# A two-helix minibinder on a TetR family regulator

The starting design is a 63-residue minibinder whose two helices lie against a largely helical face of a TetR family transcriptional regulator from Alphaproteobacteria.

Target: MPRPRAFDEESVLDNAMNIFWSKGFEATSIQDLVDETGLNRASMYASFGDKKALFLRVLDHYSQKISAQRFADLRNIEDGRAAIEKTFRDTAKTGCAEGRHKGCLMVNSGMELAPHDPETAAIAHQAFRRAEDTFAAALKHAMDQGTISKTKNVRALARFLTGSFQGVQLMSRRGADQETLQDYTDTILAALD

Starting binder: SELEEEIEETAEMMSNFFSEGFAQFAKSGDHSPEARDKLYDRLERVMLKLAKEFNELLKELDS

Structure prediction before any mutation:
Amino acid sequence: MPRPRAFDEESVLDNAMNIFWSKGFEATSIQDLVDETGLNRASMYASFGDKKALFLRVLDHYSQKISAQRFADLRNIEDGRAAIEKTFRDTAKTGCAEGRHKGCLMVNSGMELAPHDPETAAIAHQAFRRAEDTFAAALKHAMDQGTISKTKNVRALARFLTGSFQGVQLMSRRGADQETLQDYTDTILAALD
Amino acid sequence: SELEEEIEETAEMMSNFFSEGFAQFAKSGDHSPEARDKLYDRLERVMLKLAKEFNELLKELDS
């Protein structure tokens, strides 16, 4: 029996994510979404709802997928302190690379939709809390390894690193030069000493 | 101690800074590109100052 063809939800969300990231919510038309995802209007409505509902699904997808990539080192590198340092330095280096010059979709969306959309704010808050927990785990690992003092407040440091990481992304999107980003990164990472 | 409380407060301010900035911008009567750019400028400057302050507080705690 031939397998029925069905759209790949992840591929649809990736493609929608790219166009929303490039154009923003308001400037993205339904036709843009049809063209980019390959779904006709009826299928998109049936699967995701209206443009706003699809956008919220895209933000959640972005949060999970991009967080997994950006914070992979925090989970995978055995040296917890080195993992934190690499995460910050890599982000500072790659700020304007093609495909990354778009800034942070979550921050961009919060600024565009904040006047009208508590749901976007809630998704952003949840994403930032997940980042904080990921930093906290890496900090605890570094403390167990003896590379960060066990007397430091793990939760305070995790909050500091989470806010600072968003600051690096903002500065990079706004065109801060390499020296400025390195100075800011050095300031952030001094908290680990 | 008071120093440890300042450290926690500074960290929490940094963690919530963008979320609170979004909320404040949403409530403002001016959502123009100029108002948005002013907010971004302020966020950038304040974040750098908070990072430096956090480190100074940690250094003071250790001394």
């Amino acid at each position: 029996m031939p397998r029925p063809r069905a759209f790949d939800e992840e591929s649809v969300l990736d493609n929608a994510m790219n166009i929303f990231w490039s154009k923003g919510f308001e400037a993205t038309s339904i036709q843009d979404l049809v063209d980019e995802t390959g779904l006709n209007r009826a299928s998109m409505y049936a699967s995701f709802g209206d443009k706003k509902a699809l956008f919220l699904r895209v933000l959640d997808h972005y949060s999970q997928k991009i967080s997994a990539q950006r914070f992979a080192d925090l989970r995978n590198i055995e040296d917890g302190r080195a993992a934190i340092e690499k995460t910050f330095r890599d982000t500072a280096k790659t700020g304007c690379a093609e495909g990354r010059h778009k800034g942070c979709l979550m921050v961009n969306s919060g600024m565009e939709l904040a006047p009208h959309d508590p749901e976007t704010a809630a998704i952003a808050h949840q994403a930032f809390r997940r980042a904080e927990d990921t930093f906290a785990a890496a900090l605890k690992h570094a403390m167990d390894q003896g590379t960060i003092s066990k007397t430091k407040n793990v939760r305070a440091l995790a909050r500091f690193l989470t806010g600072s990481f968003q600051g690096v992304q903002l500065m990079s999107r706004r065109g801060a030069d390499q020296e400025t980003l390195q100075d800011y990164t050095d300031t952030i990472l001094a908290a680990l000493d | 101690s008071e120093l440890e409380e300042e450290i926690e407060e500074t960290a929490e301010m940094m963690s919530n800074f963008f979320s609170e900035g979004f909320a404040q911008f949403a409530k403002s009567g001016d959502h123009s590109p100029e108002a948005r750019d002013k907010l971004y400028d302020r966020l950038e400057r304040v974040m750098l100052k908070l990072a430096k302050e956090f480190n100074e507080l940690l250094k003071e705690l250790d001394s």

The binder's M14, A51 and F54 gather around the target's F160, while its Y40 and E44 meet the target's R174. All structures and binding effects here are predicted, not measured.

Each round alters the best design so far, called the template. Swapped residues belong to the binder, and their contact partners to the target.

## The polar flanks and the F160 patch

Round 1 swaps S to Y at position 15 and Y to E at position 40. S15 hydrogen-bonds to E132 and touches R159; Y40 contacts M111, L170 and R174. I'd call the pair a predicted winner for binding, and it becomes the template. Y15 keeps the hydrogen bond and also reaches F128 and T162, while E40 forms salt bridges with R173 and R174. Broader coverage or matched charge could explain the gain.

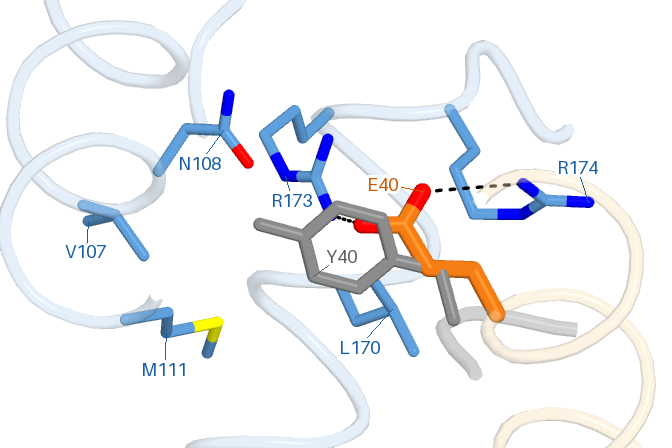
Y to E at position 40 near the target's L170, R173 and R174, with the old side chain gray, the new orange and target residues blue. These views use one predicted model apiece and draw its polar contacts as dashes; the discussion ignores those that don't recur across predictions.

Round 2 swaps M to W at position 14, which touches F160 and S164, and F to A at position 18, which covers M111, Q166, G167 and L170. With these applied, predicted binding is greatly reduced. No reliable placement emerges; tryptophan may crowd the interface, or alanine hollow it out.

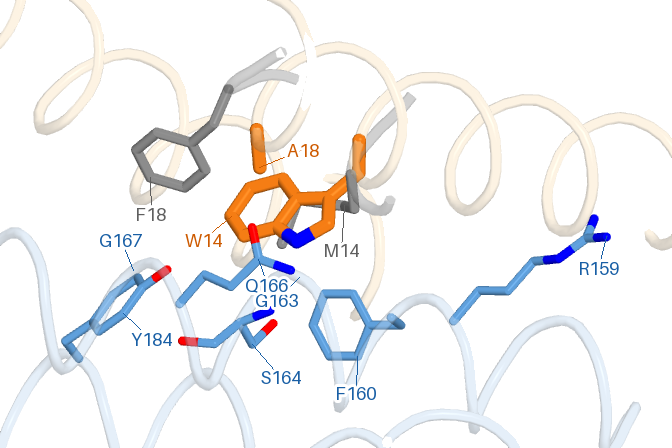
The swaps at 14 and 18 beside the target's F160, S164 and Q166.

Round 3 swaps A to L at position 11, M to T at 14 and A to Y at 51. A11 rests on A156, the others on F160. In this model, the binder appears far worse at binding. Its position is uncertain, perhaps because leucine and tyrosine overfill the alanines' spaces.

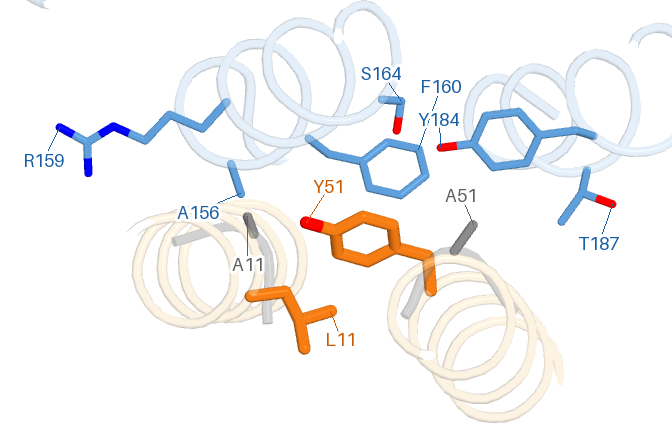
The swaps at 11 and 51, laid onto the earlier pose, near the target's A156 and F160.

Round 4 swaps L to I at position 43, against L170, and F to W at 54, against L157, F160 and A191. These make for a much worse predicted binder. I43 retains its contact, but W54 loses L157, suggesting the larger ring fits poorly.

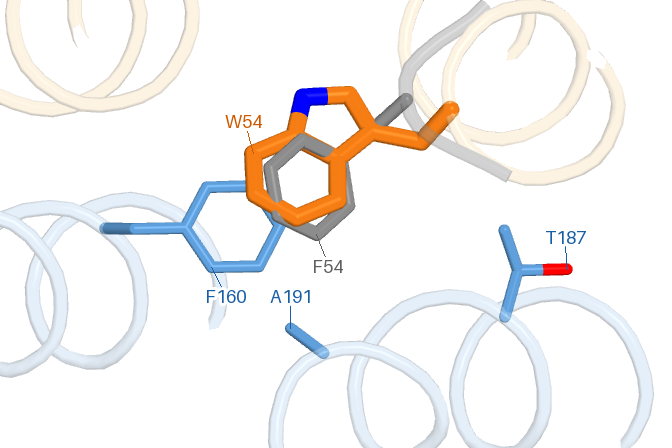
F to W at position 54 near the target's F160 and A191, with the old binder laid onto the new pose.

## The charged edges and position 15

Round 5 swaps E to R at position 9, which has no steady partner, and E to Y at 40, which pairs with R173 and R174. I'd call this about neutral for predicted binding, and the template stays. R9 also lacks a partner; Y40 touches L170 and R174 without salt bridges. Those bridges seem dispensable, pointing to Y15 as round 1's likelier contributor.

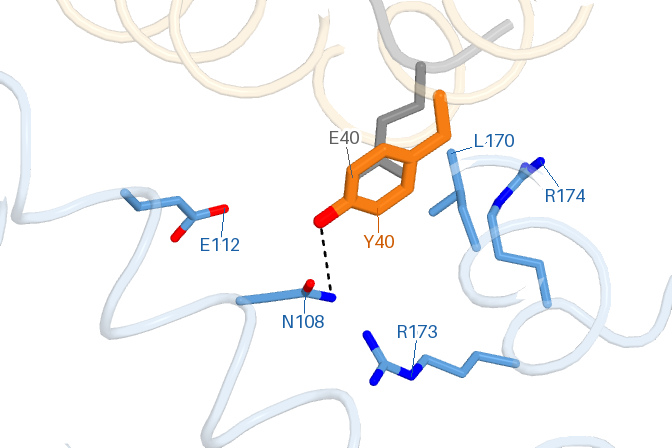
E to Y at position 40 beside the target's L170, R173 and R174.

Round 6 swaps Y to L at position 15, E to K at 44 and F to M at 54. Y15 spans F128, E132, R159 and T162, E44 pairs with R174, and F54 covers L157, F160 and A191. Binding is presumably much reduced in the prediction. L15 holds only T162, K44 only M171 and M54 only F160, so any of these losses could be responsible.

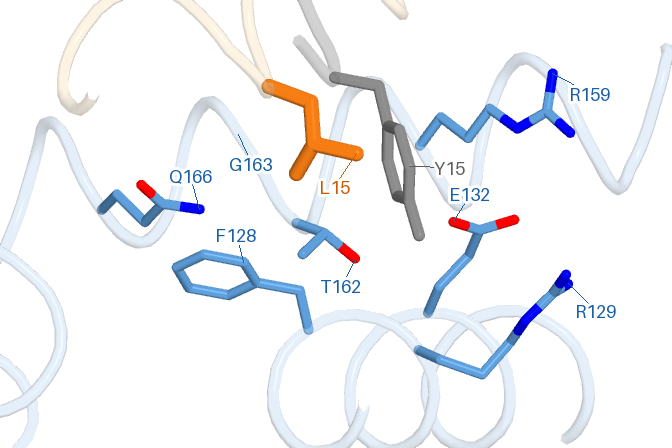
Y to L at position 15 near the target's F128, E132 and T162.

Round 7 swaps E to H at position 8, A to P at 26 and R to H at 36. E8 engages N153 and R155, A26 touches P115 and H116, and R36 pairs with E112. The modelled binder appears far worse at binding. Both histidines merely graze the target, and P26 loses steady contact. Lost salt bridges or a proline-distorted helix may be why.

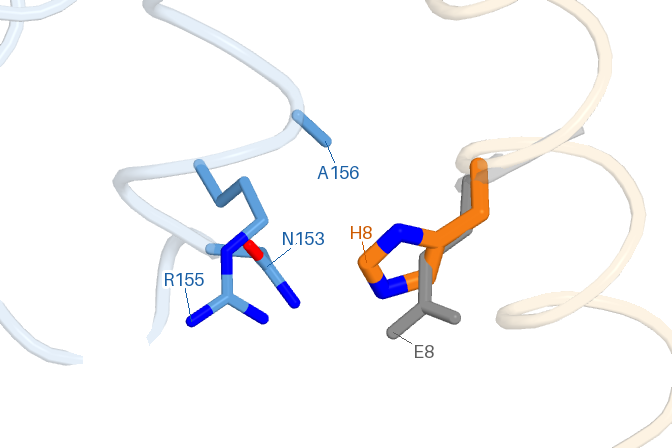
E to H at position 8 near the target's N153, R155 and A156.

Round 8 swaps E to T at position 8, Y to Q at 15 and F to D at 54, whose partners include N153, E132 and F160 respectively. This makes for a far worse predicted binder, with no dependable arrangement. Burying aspartate among hydrophobic residues is one plausible cost.

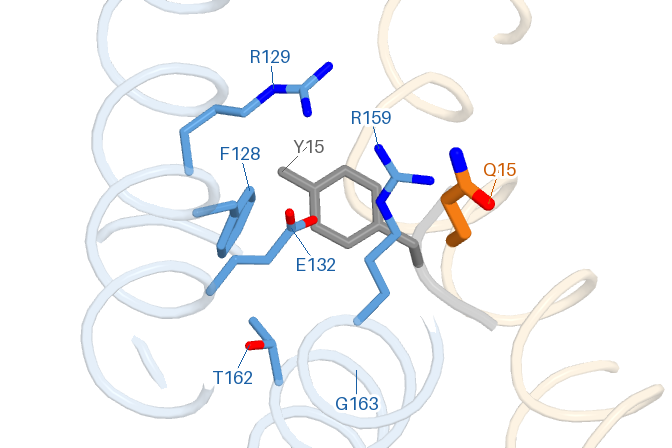
Y to Q at position 15 near the target's F128, E132 and R159.

## The hydrophobic centre

Round 9 swaps A to Q at position 11, against A156, plus M to L at 14 and A to M at 51, both against F160. I'd call these heavy losers for predicted binding. The binder shifts: Q11 meets F160, L14 only brushes it, and M51 reaches Y184, T187 and I188. The shift separates the binder's Y15 from F128 and E132, possibly outweighing the new contacts.

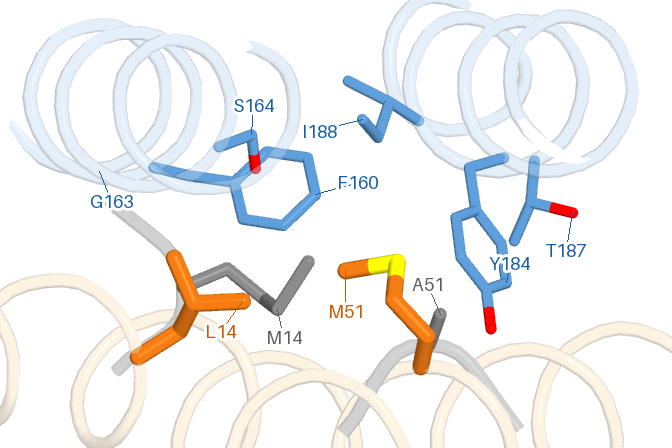
The swaps at 14 and 51 near the target's F160 and Y184, with the old binder laid onto the new pose.

Round 10 swaps M to L at position 47, which skims G163, S164, G167 and Y184, and F to A at 54, on L157, F160 and A191. With both applied, expected binding drops sharply. The complex is poorly defined, plausibly because removing the ring leaves a cavity.

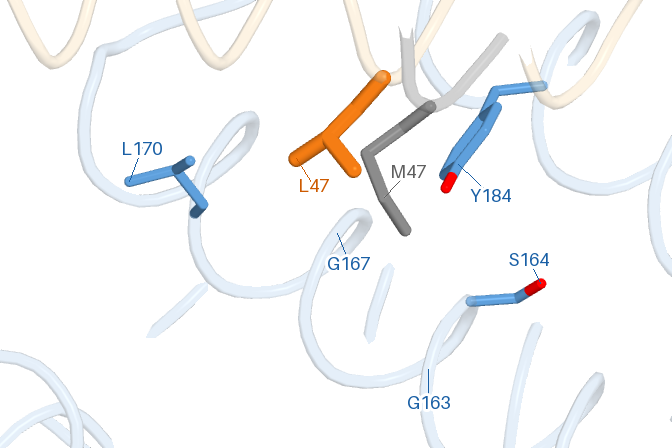
M to L at position 47 near the target's G163, G167 and Y184.

Round 11 swaps E to D at position 8, A to F at 11 and F to M at 22, which contact N153 and R155, A156, and M111 respectively. In this model, binding appears far worse. No trustworthy pose results; phenylalanine may be too bulky opposite A156.

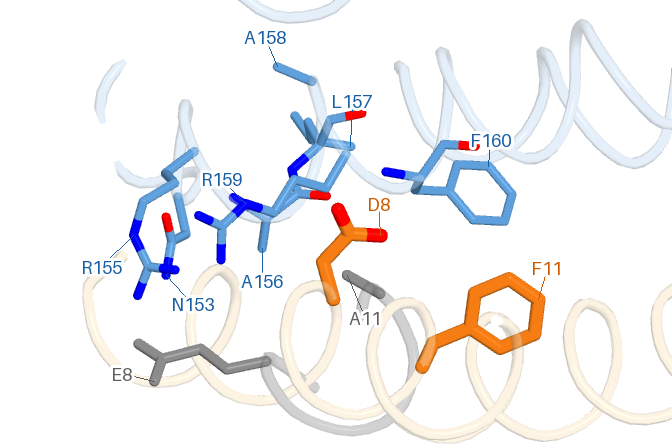
The swaps at 8 and 11, laid onto the earlier pose, near the target's N153 and A156.

Round 12 swaps A to G at position 11, M to I at 14 and M to L at 47. The originals touch A156, F160 and, lightly, Y184. The trio makes for a much worse predicted binder. The pose moves, with I14 on G163, L47 on G167 and the binder's F54 off L157. Glycine may loosen the helix.

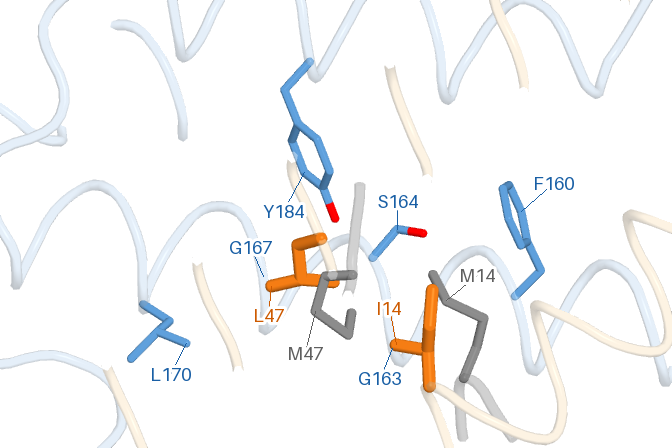
The swaps at 14 and 47 near the target's F160, G163 and G167.

## The second helix and its neighbours

Round 13 swaps D to Q at position 37, K to T at 52 and L to F at 58. D37 pairs with R174, K52 brushes T187, and L58 rests on A191. I'd call the set a large predicted loser. The binder's placement is unclear, leaving no contacts to explain why.

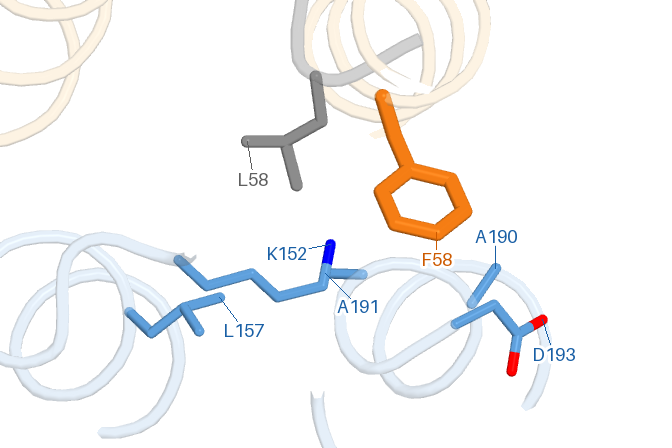
L to F at position 58, laid onto the earlier pose, near the target's L157 and A191.

Round 14 swaps M to H at position 14, on F160 and S164; A to Q at 26, on P115 and H116; and E to A at 40, on L170, R173 and R174. With these applied, modelled binding falls steeply. H14 and Q26 gain hydrogen bonds to S164 and H116, while A40 keeps only R174. The new bonds may not repay burying polar groups.

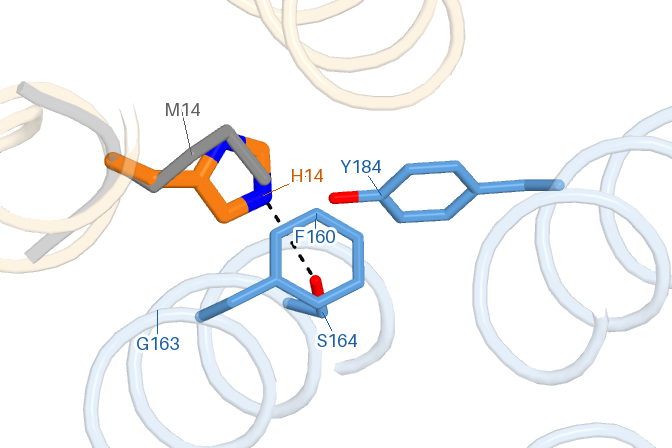
M to H at position 14 beside the target's F160 and S164.

Round 15 swaps E to R at position 40 and E to I at 44, both salt-bridged to R174. The modelled binder appears far worse at binding. R40 sits near R173, and I44 retains only M171. Repulsion probably compounds the loss of attraction.

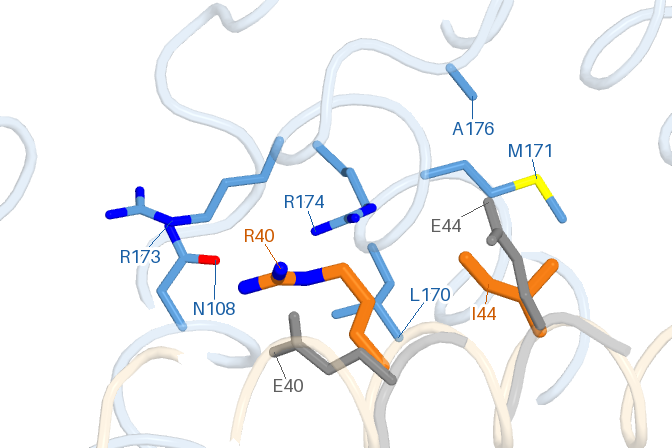
The swaps at 40 and 44 near the target's M171, R173 and R174.

Round 16 swaps M to I at position 14, on F160 and S164; F to Y at 22, on M111; and N to V at 55, which hydrogen-bonds to the backbone of T187 and A191. These make for a better predicted binder and become the template. I14 contacts F160 and G163, Y22 keeps M111, and V55 rests on A190 and A191. Nonpolar packing may suit those alanines, though no swap is isolated. I14 also appeared in round 12, so its companions evidently matter.

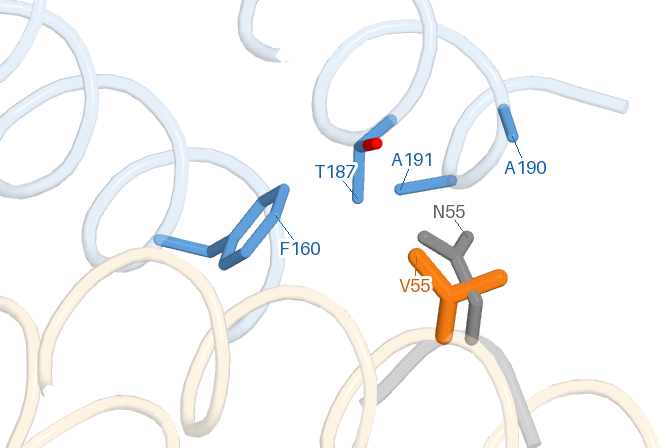
N to V at position 55 near the target's T187, A190 and A191.

Round 17 swaps F to L at position 18, on Q166, G167 and L170; K to A at 38, without a steady partner; and A to I at 51, on F160. I'd call this roughly neutral for predicted binding, so the template stays. L18 loses G167, A38 stays clear, and I51 adds Y184, T187 and I188. Gains and losses may cancel.

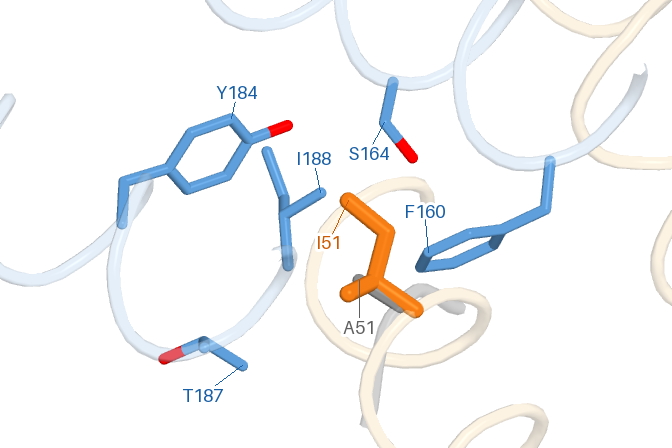
A to I at position 51 near the target's F160, Y184 and I188.

## The whole interface

The best design comes from round 16, carrying Y15 and E40 from round 1 alongside I14, Y22 and V55. It is predicted to bind far better than the start, with a confidently modelled interface.

Final binder: SELEEEIEETAEMIYNFFSEGYAQFAKSGDHSPEARDKLEDRLERVMLKLAKEFVELLKELDS

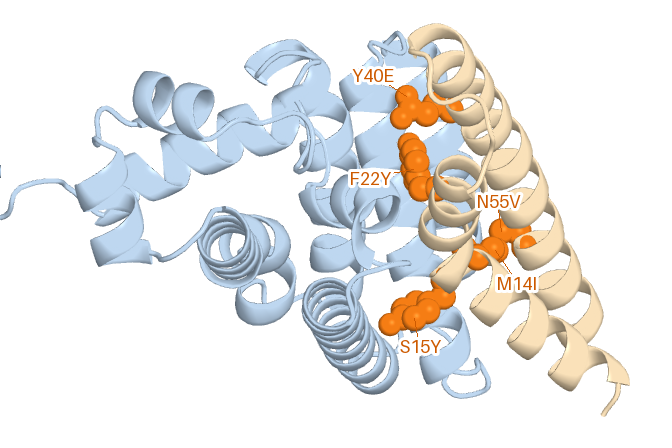
The final complex, target pale blue and binder pale orange, with side chains changed from the start as orange spheres.

The predictions favor a hydrophobic centre around the target's F160: on the binder, isoleucine or methionine at 14, phenylalanine at 54, and alanine at 11 opposite A156. Position 51 accepts alanine or isoleucine, 18 phenylalanine or leucine, and valine suits 55. At the edges, they favor tyrosine at 15 for the target's F128 and E132, glutamate at 8 for N153, and acids at 37 and 44 for R174, with glutamate or tyrosine at 40.

They disfavor designs that replace the binder's F54, A11 or Y15, bury polar groups beside the target's F160, or bring positive charge near its R173 and R174. Because swaps always came in groups, these preferences remain inferences.